# Nanobody mutations against a DUF1871 protein

The starting design is a nanobody modelled against a DUF1871 domain-containing protein from Bacillales. All structures and binding outcomes here are computational estimates, and none has been measured.

Target: MEEYILVKSIIDEWDPIGLLGLGCPDDEYLPEIRDIVALLPHAKSVDELALRIRQVFIKWFEEFLSIEKCYPVALKIWEAAKKT

Starting nanobody: QVQLQESGGGLVQPGGSLRLSCAASGFTSKVIELSWVRQAPGEGREWVSYIRTPSGYAYYARSVKGRFTIARDNVKNTLYLLMDSLKSDDTAVYYCARITYDIDLGRRTIHWGQGTQVTVSS

In silico complex, binder last:
Amino acid sequence: MEEYILVKSIIDEWDPIGLLGLGCPDDEYLPEIRDIVALLPHAKSVDELALRIRQVFIKWFEEFLSIEKCYPVALKIWEAAKKT
Amino acid sequence: QVQLQESGGGLVQPGGSLRLSCAASGFTSKVIELSWVRQAPGEGREWVSYIRTPSGYAYYARSVKGRFTIARDNVKNTLYLLMDSLKSDDTAVYYCARITYDIDLGRRTIHWGQGTQVTVSS
């Protein structure tokens, strides 16, 4: 629950597909956020988390985000998860 | 050149059913999301349902969940909204929408249809 809210706030601010900026519902990224929350305890580094976030977006959108775009968001999630 | 055309609206009694259709033409970009959005008189737009591609993930607004079904026919390039157990609150203009990647802008854009009127009245 707390990790879902945390990850959601970070992913929604990032809006990597631009759907929230287009006015789509605020739960647009639910499947991606759910997957990220589930994998978070198993990621051993920020680098690994970035790769797995990329894979989540390929799964749900066939969107090939660059690793460079995924690293900053992975770092935010990683640091926020340490604080909780 | 891109076009979305809704059909299947009309006047129906409460408890009735309708099937809306939305034919698409002129689209060559990757489709990301197909939606039904409604607007009642004097109100803002409400996202009723969408289906995401390629995953098939479907969304329904709480007000229609269990009563409406979104479906697509990839061969006919047509989006459907099957509406059952209609209520007076469902009265609105229903628009289909399609989100595609716009190569010129380097981002996604949303394309809207013309709308079809649904009126639920006793």

Residues are numbered sequentially along each chain. In the binder's CDR2, Arg52 forms salt bridges with target Glu28 and Glu32, while Tyr50 hydrogen-bonds to Glu28. Framework Trp47 covers target Gly23, Cys24 and Pro25. CDR1 meets target Phe61, and CDR3 lies against target Ile17, Leu19 and Leu22. Every mutation below is in the binder and is made on the running best, initially this design.

## Pro54→Lys

What does lysine do at this CDR2 position?

The mutant is predicted to bind far worse. Pro54 rests against target Phe61 and Glu62, but the lysine version yields no reliable model of the complex, so the cause is unclear.

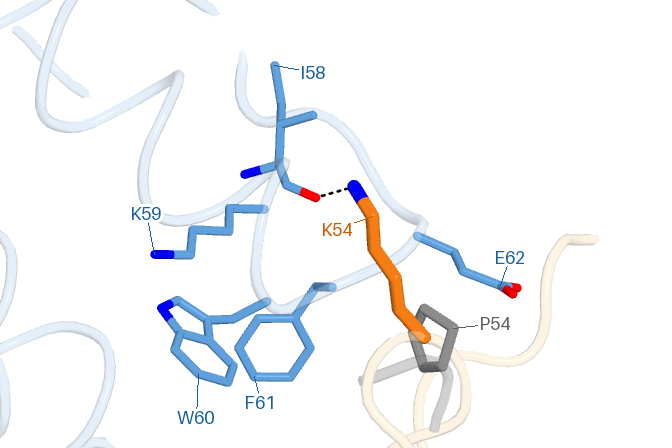
Pro54→Lys near target Phe61 and Glu62, with the old side chain gray, the new one orange and target residues blue. Dashes in these pictures mark polar contacts in a single prediction; the text goes by what most predictions agree on, which may be fewer bonds.

## Ile32→Val

How does a shorter side chain fare in CDR1?

The calculation disfavors it. Ile32 contacts target Phe61, and losing a methyl group may loosen that hydrophobic fit, although the mutant's placement is uncertain.

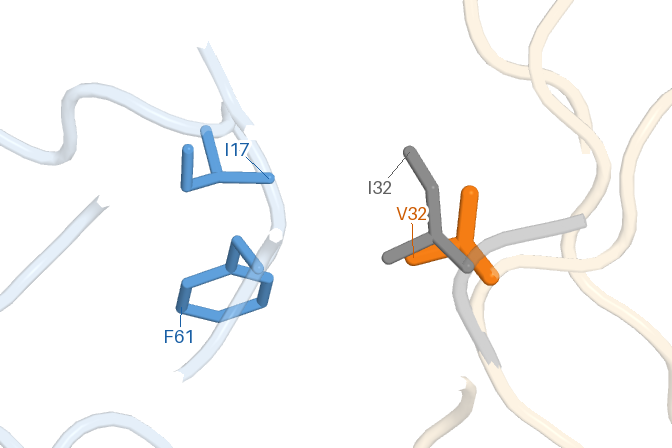
Ile32→Val beside target Ile17 and Phe61.

## Lys30→Tyr/Pro54→Asp

What about a ring in CDR1 and an acid in CDR2?

The pair is expected to reduce affinity sharply. Lys30 hydrogen-bonds to the backbone of target Phe61, which Pro54 also touches. No dependable pose emerges, but removing a positive charge and adding a negative one probably suits nearby target Glu62 and Glu63 poorly.

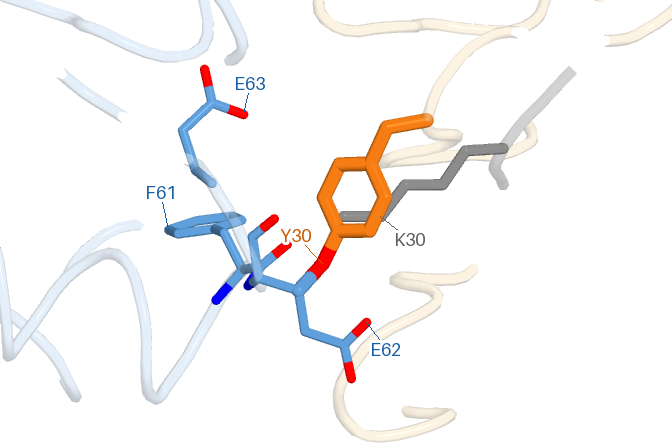
Lys30→Tyr with target Phe61, Glu62 and Glu63.

## Arg108→Ala

What follows from trimming this CDR3 arginine?

Binding is predicted to improve, and the mutant becomes the running best. Arg108 lay against target Ile17 and paired with Glu63, whereas alanine only grazes Ile17 and Leu22. Binder Lys30 now forms the salt bridge to Glu63, and binder Tyr101 settles against Ile17 and Glu63. Removing the long side chain may let these residues fit better.

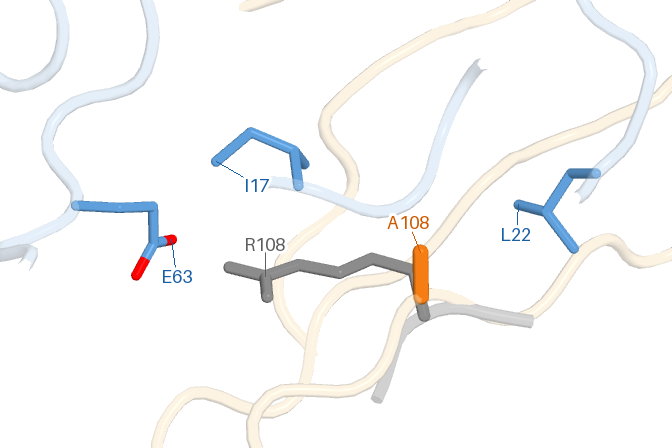
Arg108→Ala among target Ile17, Leu22 and Glu63.

## Lys30→His/Tyr101→Arg

What if a positive charge moves from CDR1 to CDR3?

This is strongly disfavored by the calculation. Both original residues engage target Glu63, and Tyr101 also covers target Ile17. Mostly neutral histidine would struggle to keep the salt bridge, and arginine is less suited to a hydrophobic partner, but the new contacts cannot be established.

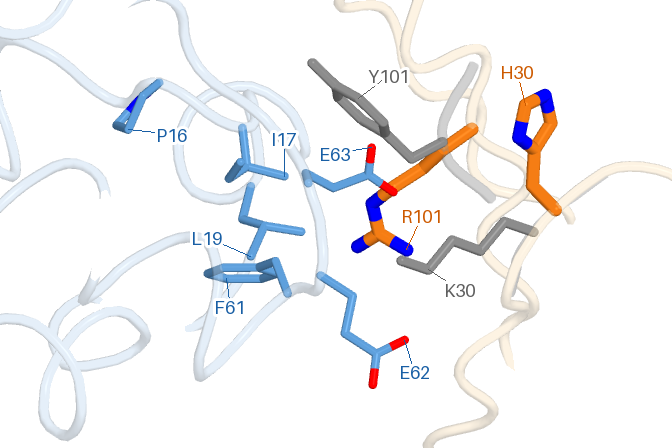
Lys30→His/Tyr101→Arg laid onto the earlier design's pose, near target Ile17, Phe61 and Glu63.

## Tyr50→Glu/Tyr59→Lys

Can charged residues replace these CDR2 tyrosines?

The swap is expected to hurt binding. Both rings touched target Pro25, and Tyr50 hydrogen-bonded to target Glu28. Lys59 gains salt bridges to target Asp27 and Glu28, but Glu50 puts a like charge beside Glu28, and binder Arg52 loses its bridge there. Repulsion and lost packing plausibly outweigh the gains.

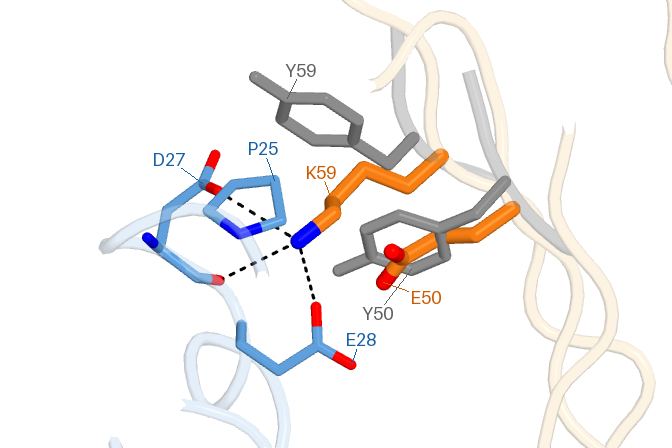
Tyr50→Glu/Tyr59→Lys facing target Pro25, Asp27 and Glu28.

## Tyr101→Ala

What happens without this CDR3 ring?

Predicted binding is worse. Alanine touches target Phe64 instead of Ile17 and Glu63, and binder Lys30 loses its salt bridge to Glu63. The tyrosine may both cover target surface and support neighboring contacts.

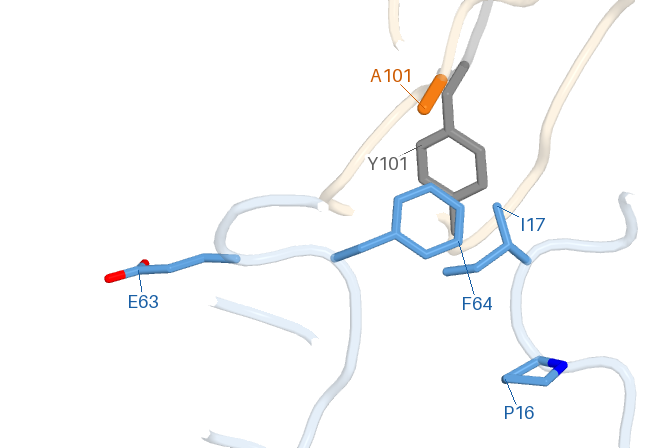
Tyr101→Ala with target Ile17, Glu63 and Phe64.

## Ser55→Pro

How does CDR2 respond to an extra proline?

It is predicted to impair binding. Either residue touches target Trp60, but with proline, binder Arg52 loses its salt bridge to target Glu28. The constrained backbone may shift the loop.

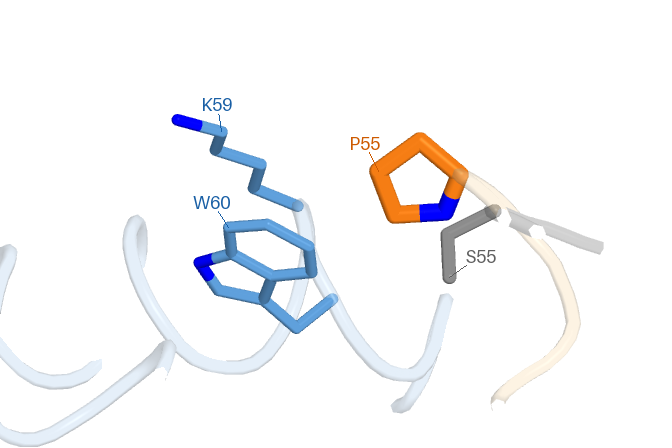
Ser55→Pro beside target Lys59 and Trp60.

## Lys30→Asn/Pro54→Phe

What do an amide in CDR1 and a ring in CDR2 bring?

A large loss of affinity is expected. Lys30 bonds to the backbone of target Phe61 and Glu62 and pairs with Glu63, while Pro54 touches Glu62. Asparagine lacks lysine's reach and charge, and phenylalanine may crowd the loop, though no trustworthy pose shows either effect.

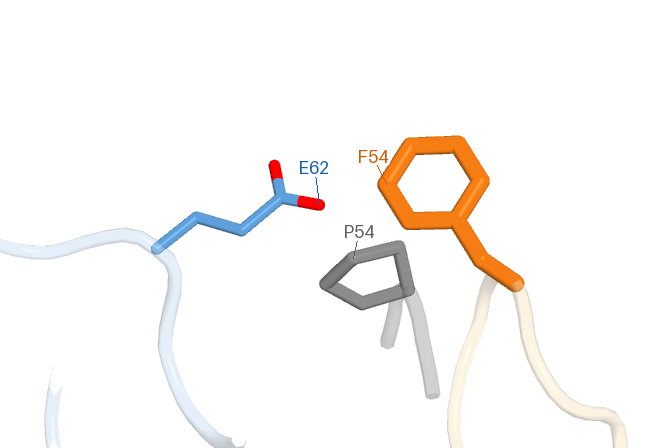
Pro54→Phe laid onto the earlier design's pose, beside target Glu62.

## Tyr57→Leu

Can leucine stand in for this CDR2 tyrosine?

The mutant is predicted to bind worse. Leucine keeps the contact with target Pro31 and adds Trp60, while binder Pro54 gains target Phe61. However, binder Tyr50 and Tyr59 both lose their packing against target Pro25, suggesting that the local gain costs fit elsewhere.

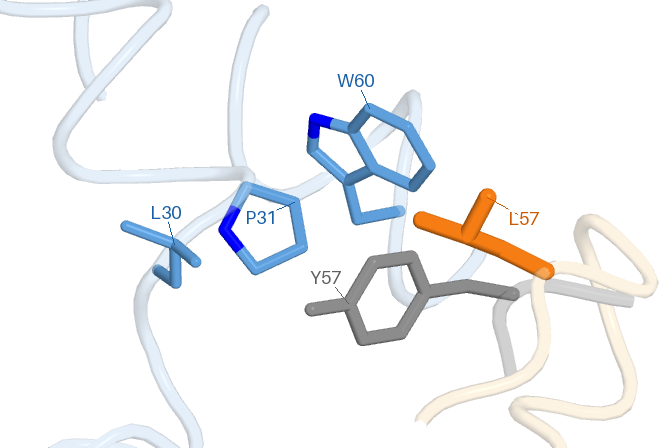
Tyr57→Leu near target Leu30, Pro31 and Trp60.

## Lys30→His/Thr109→Glu

How does histidine in CDR1 combine with an acid in CDR3?

The calculation heavily disfavors the combination. Lys30 holds the target's Phe61–Glu63 stretch, while Thr109 only brushes target Leu22. The mutant cannot be placed reliably, but its more negative charge may be a poor match for this acidic site.

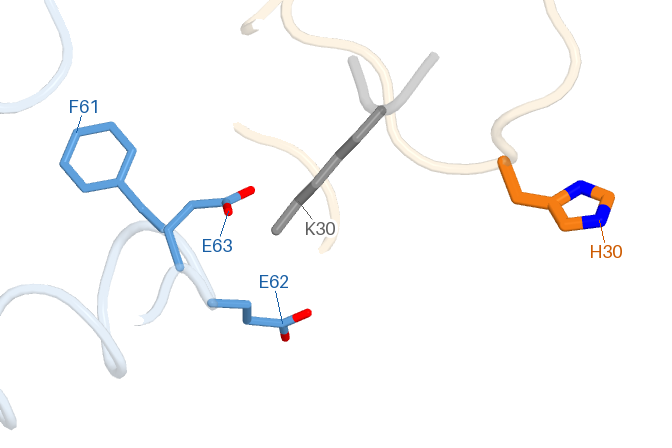
Lys30→His laid onto the earlier design's pose, with target Phe61, Glu62 and Glu63.

## Tyr57→Ile/Ile99→Tyr

What if CDR2 and CDR3 trade a tyrosine and an isoleucine?

Much worse binding is predicted. Tyr57 sits against target Pro31, and Ile99 against target Leu19 and Leu22. A larger, more polar ring may fit those leucines badly, but the pose is uncertain and neither mutation is tested alone.

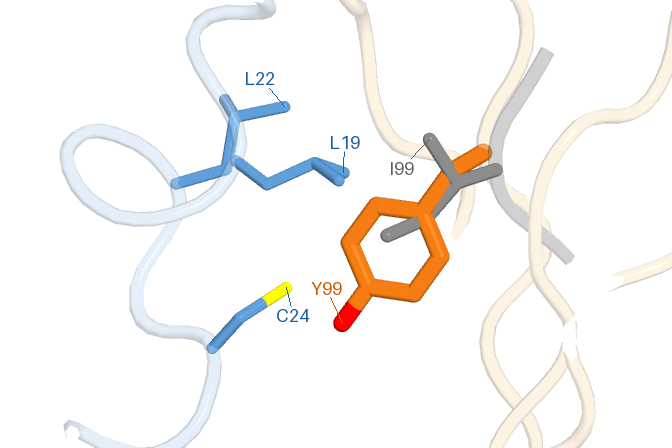
Ile99→Tyr near target Leu19, Leu22 and Cys24.

## Pro54→Lys with Ala108 present

What does this lysine do on the present running best?

Here it is expected to enhance affinity, and it is carried forward. Proline touched target Glu62; lysine keeps that contact, adds Phe61 and hydrogen-bonds to the backbone of target Ile58. Binder Lys30 switches its salt bridge from target Glu63 to Glu62 and loses its bond to Phe61. Binder Ile32 gains target Phe64, while binder Tyr101 leaves Glu63.

The same mutation was strongly disfavored with Arg108 present, so its predicted effect depends on position 108, perhaps because alanine allows this rearrangement.

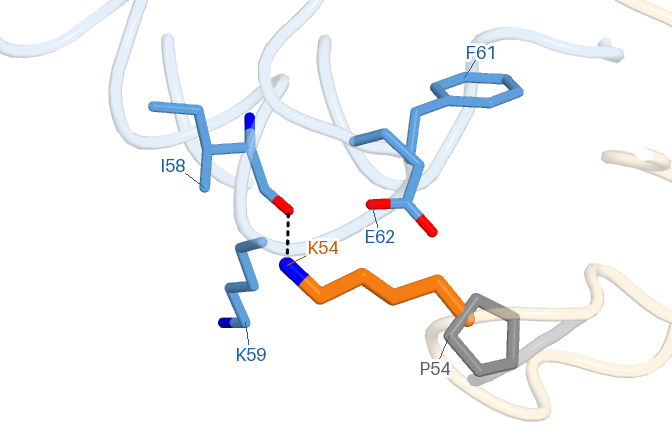
Pro54→Lys with target Ile58, Phe61 and Glu62.

## Glu33→Tyr/Lys54→Arg

What comes of replacing a CDR1 acid and enlarging the CDR2 lysine?

Together they are predicted to impair binding severely. Glu33 sits near the like-charged target Glu28, and Lys54 reaches the backbone of target Ile58. Added bulk could outweigh any relief from repulsion, but there is no firm pose to confirm it.

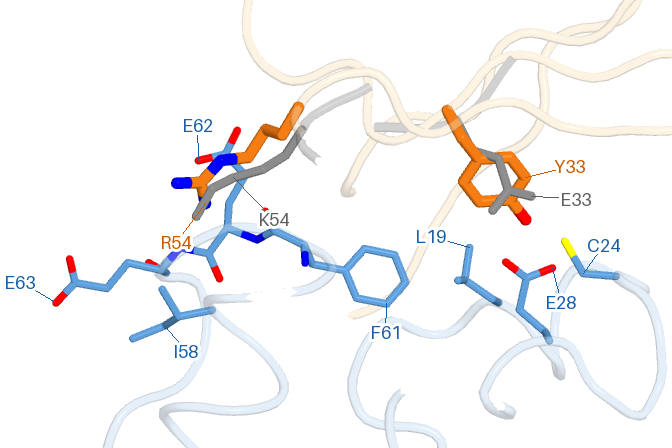
Glu33→Tyr/Lys54→Arg laid onto the earlier design's pose, near target Glu28, Ile58 and Phe61.

## Glu33→His/Ile110→Phe

How do rings fare at these CDR1 and CDR3 positions?

They are expected to hurt greatly. Histidine removes the acid near target Glu28, while phenylalanine replaces an isoleucine resting on target Leu22. With the mutant's placement unresolved, the contacts do not explain the loss.

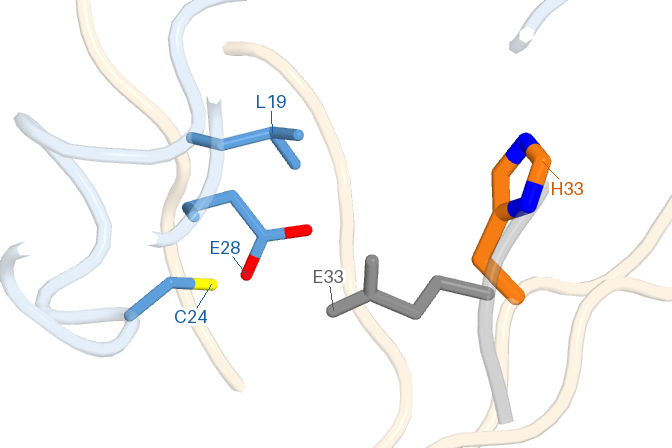
Glu33→His laid onto the earlier design's pose, with target Leu19, Cys24 and Glu28.

## Ala58→Ile/Arg107→Lys

What about more bulk in CDR2 and a different base in CDR3?

The pair is favored by the calculation and joins the running best. Neither position makes a consistent target contact before or after, so the contacts leave the gain unexplained.

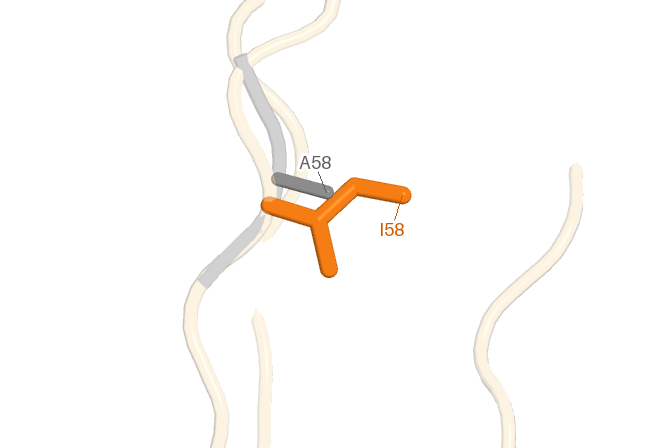
Ala58→Ile, with no target residue close enough to be drawn.

## Tyr50→Met/Tyr59→Thr

Can uncharged, nonaromatic residues replace these CDR2 tyrosines?

The change is expected to reduce affinity. Both contacts with target Pro25 disappear, along with the hydrogen bond to target Glu28, which methionine only skims. Binder Ala108 gains packing and a backbone hydrogen bond with target Ile17, apparently too little to compensate.

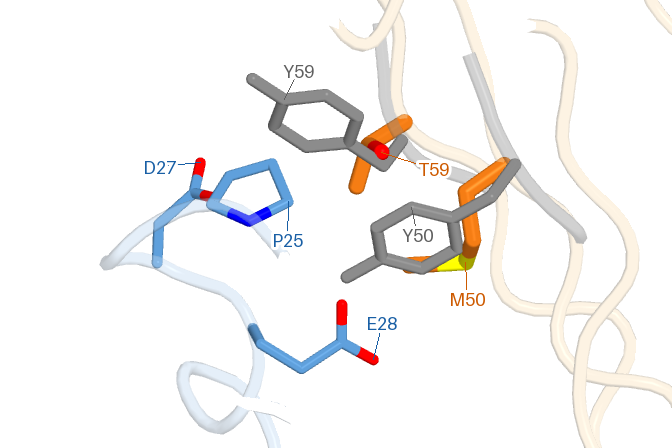
Tyr50→Met/Tyr59→Thr facing target Pro25, Asp27 and Glu28.

## The resulting design

The best design overall carries Pro54→Lys/Ala58→Ile/Arg107→Lys/Arg108→Ala. It is predicted to bind far better than the start, with a confidently modelled interface.

Final nanobody: QVQLQESGGGLVQPGGSLRLSCAASGFTSKVIELSWVRQAPGEGREWVSYIRTKSGYIYYARSVKGRFTIARDNVKNTLYLLMDSLKSDDTAVYYCARITYDIDLGKATIHWGQGTQVTVSS

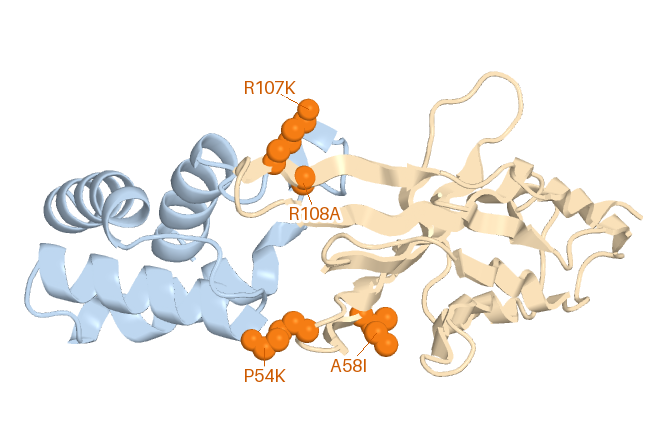
The whole final complex, with the target pale blue, the binder pale orange and side chains that differ from the start as orange spheres.

## What does this target want from a binder?

The predictions favor tyrosines at binder positions 50, 57 and 59, covering target Pro25, Pro31 and Trp60 and supplying a hydrogen bond to Glu28. Binder Trp47 and Arg52 add packing and salt bridges, respectively, though neither was varied. Target Ile17, Leu19, Leu22, Phe61 and Phe64 offer hydrophobic surface, met by binder isoleucines 32, 99, 103 and 110 and by Tyr101.

Around target Phe61 and Glu62, the calculations favor keeping binder Lys30, although it was only changed in pairs, and placing lysine at 54 once position 108 is alanine. Binder Ile58 and Lys107 are favored together without steady target contact.

Changes to avoid, according to the predictions, include shrinking binder Ile32 or Tyr101, placing proline at 55 and removing the contacting CDR2 rings. Both pairs that replaced binder Glu33 were also strongly disfavored, so removing an apparent charge clash does not guarantee better predicted binding.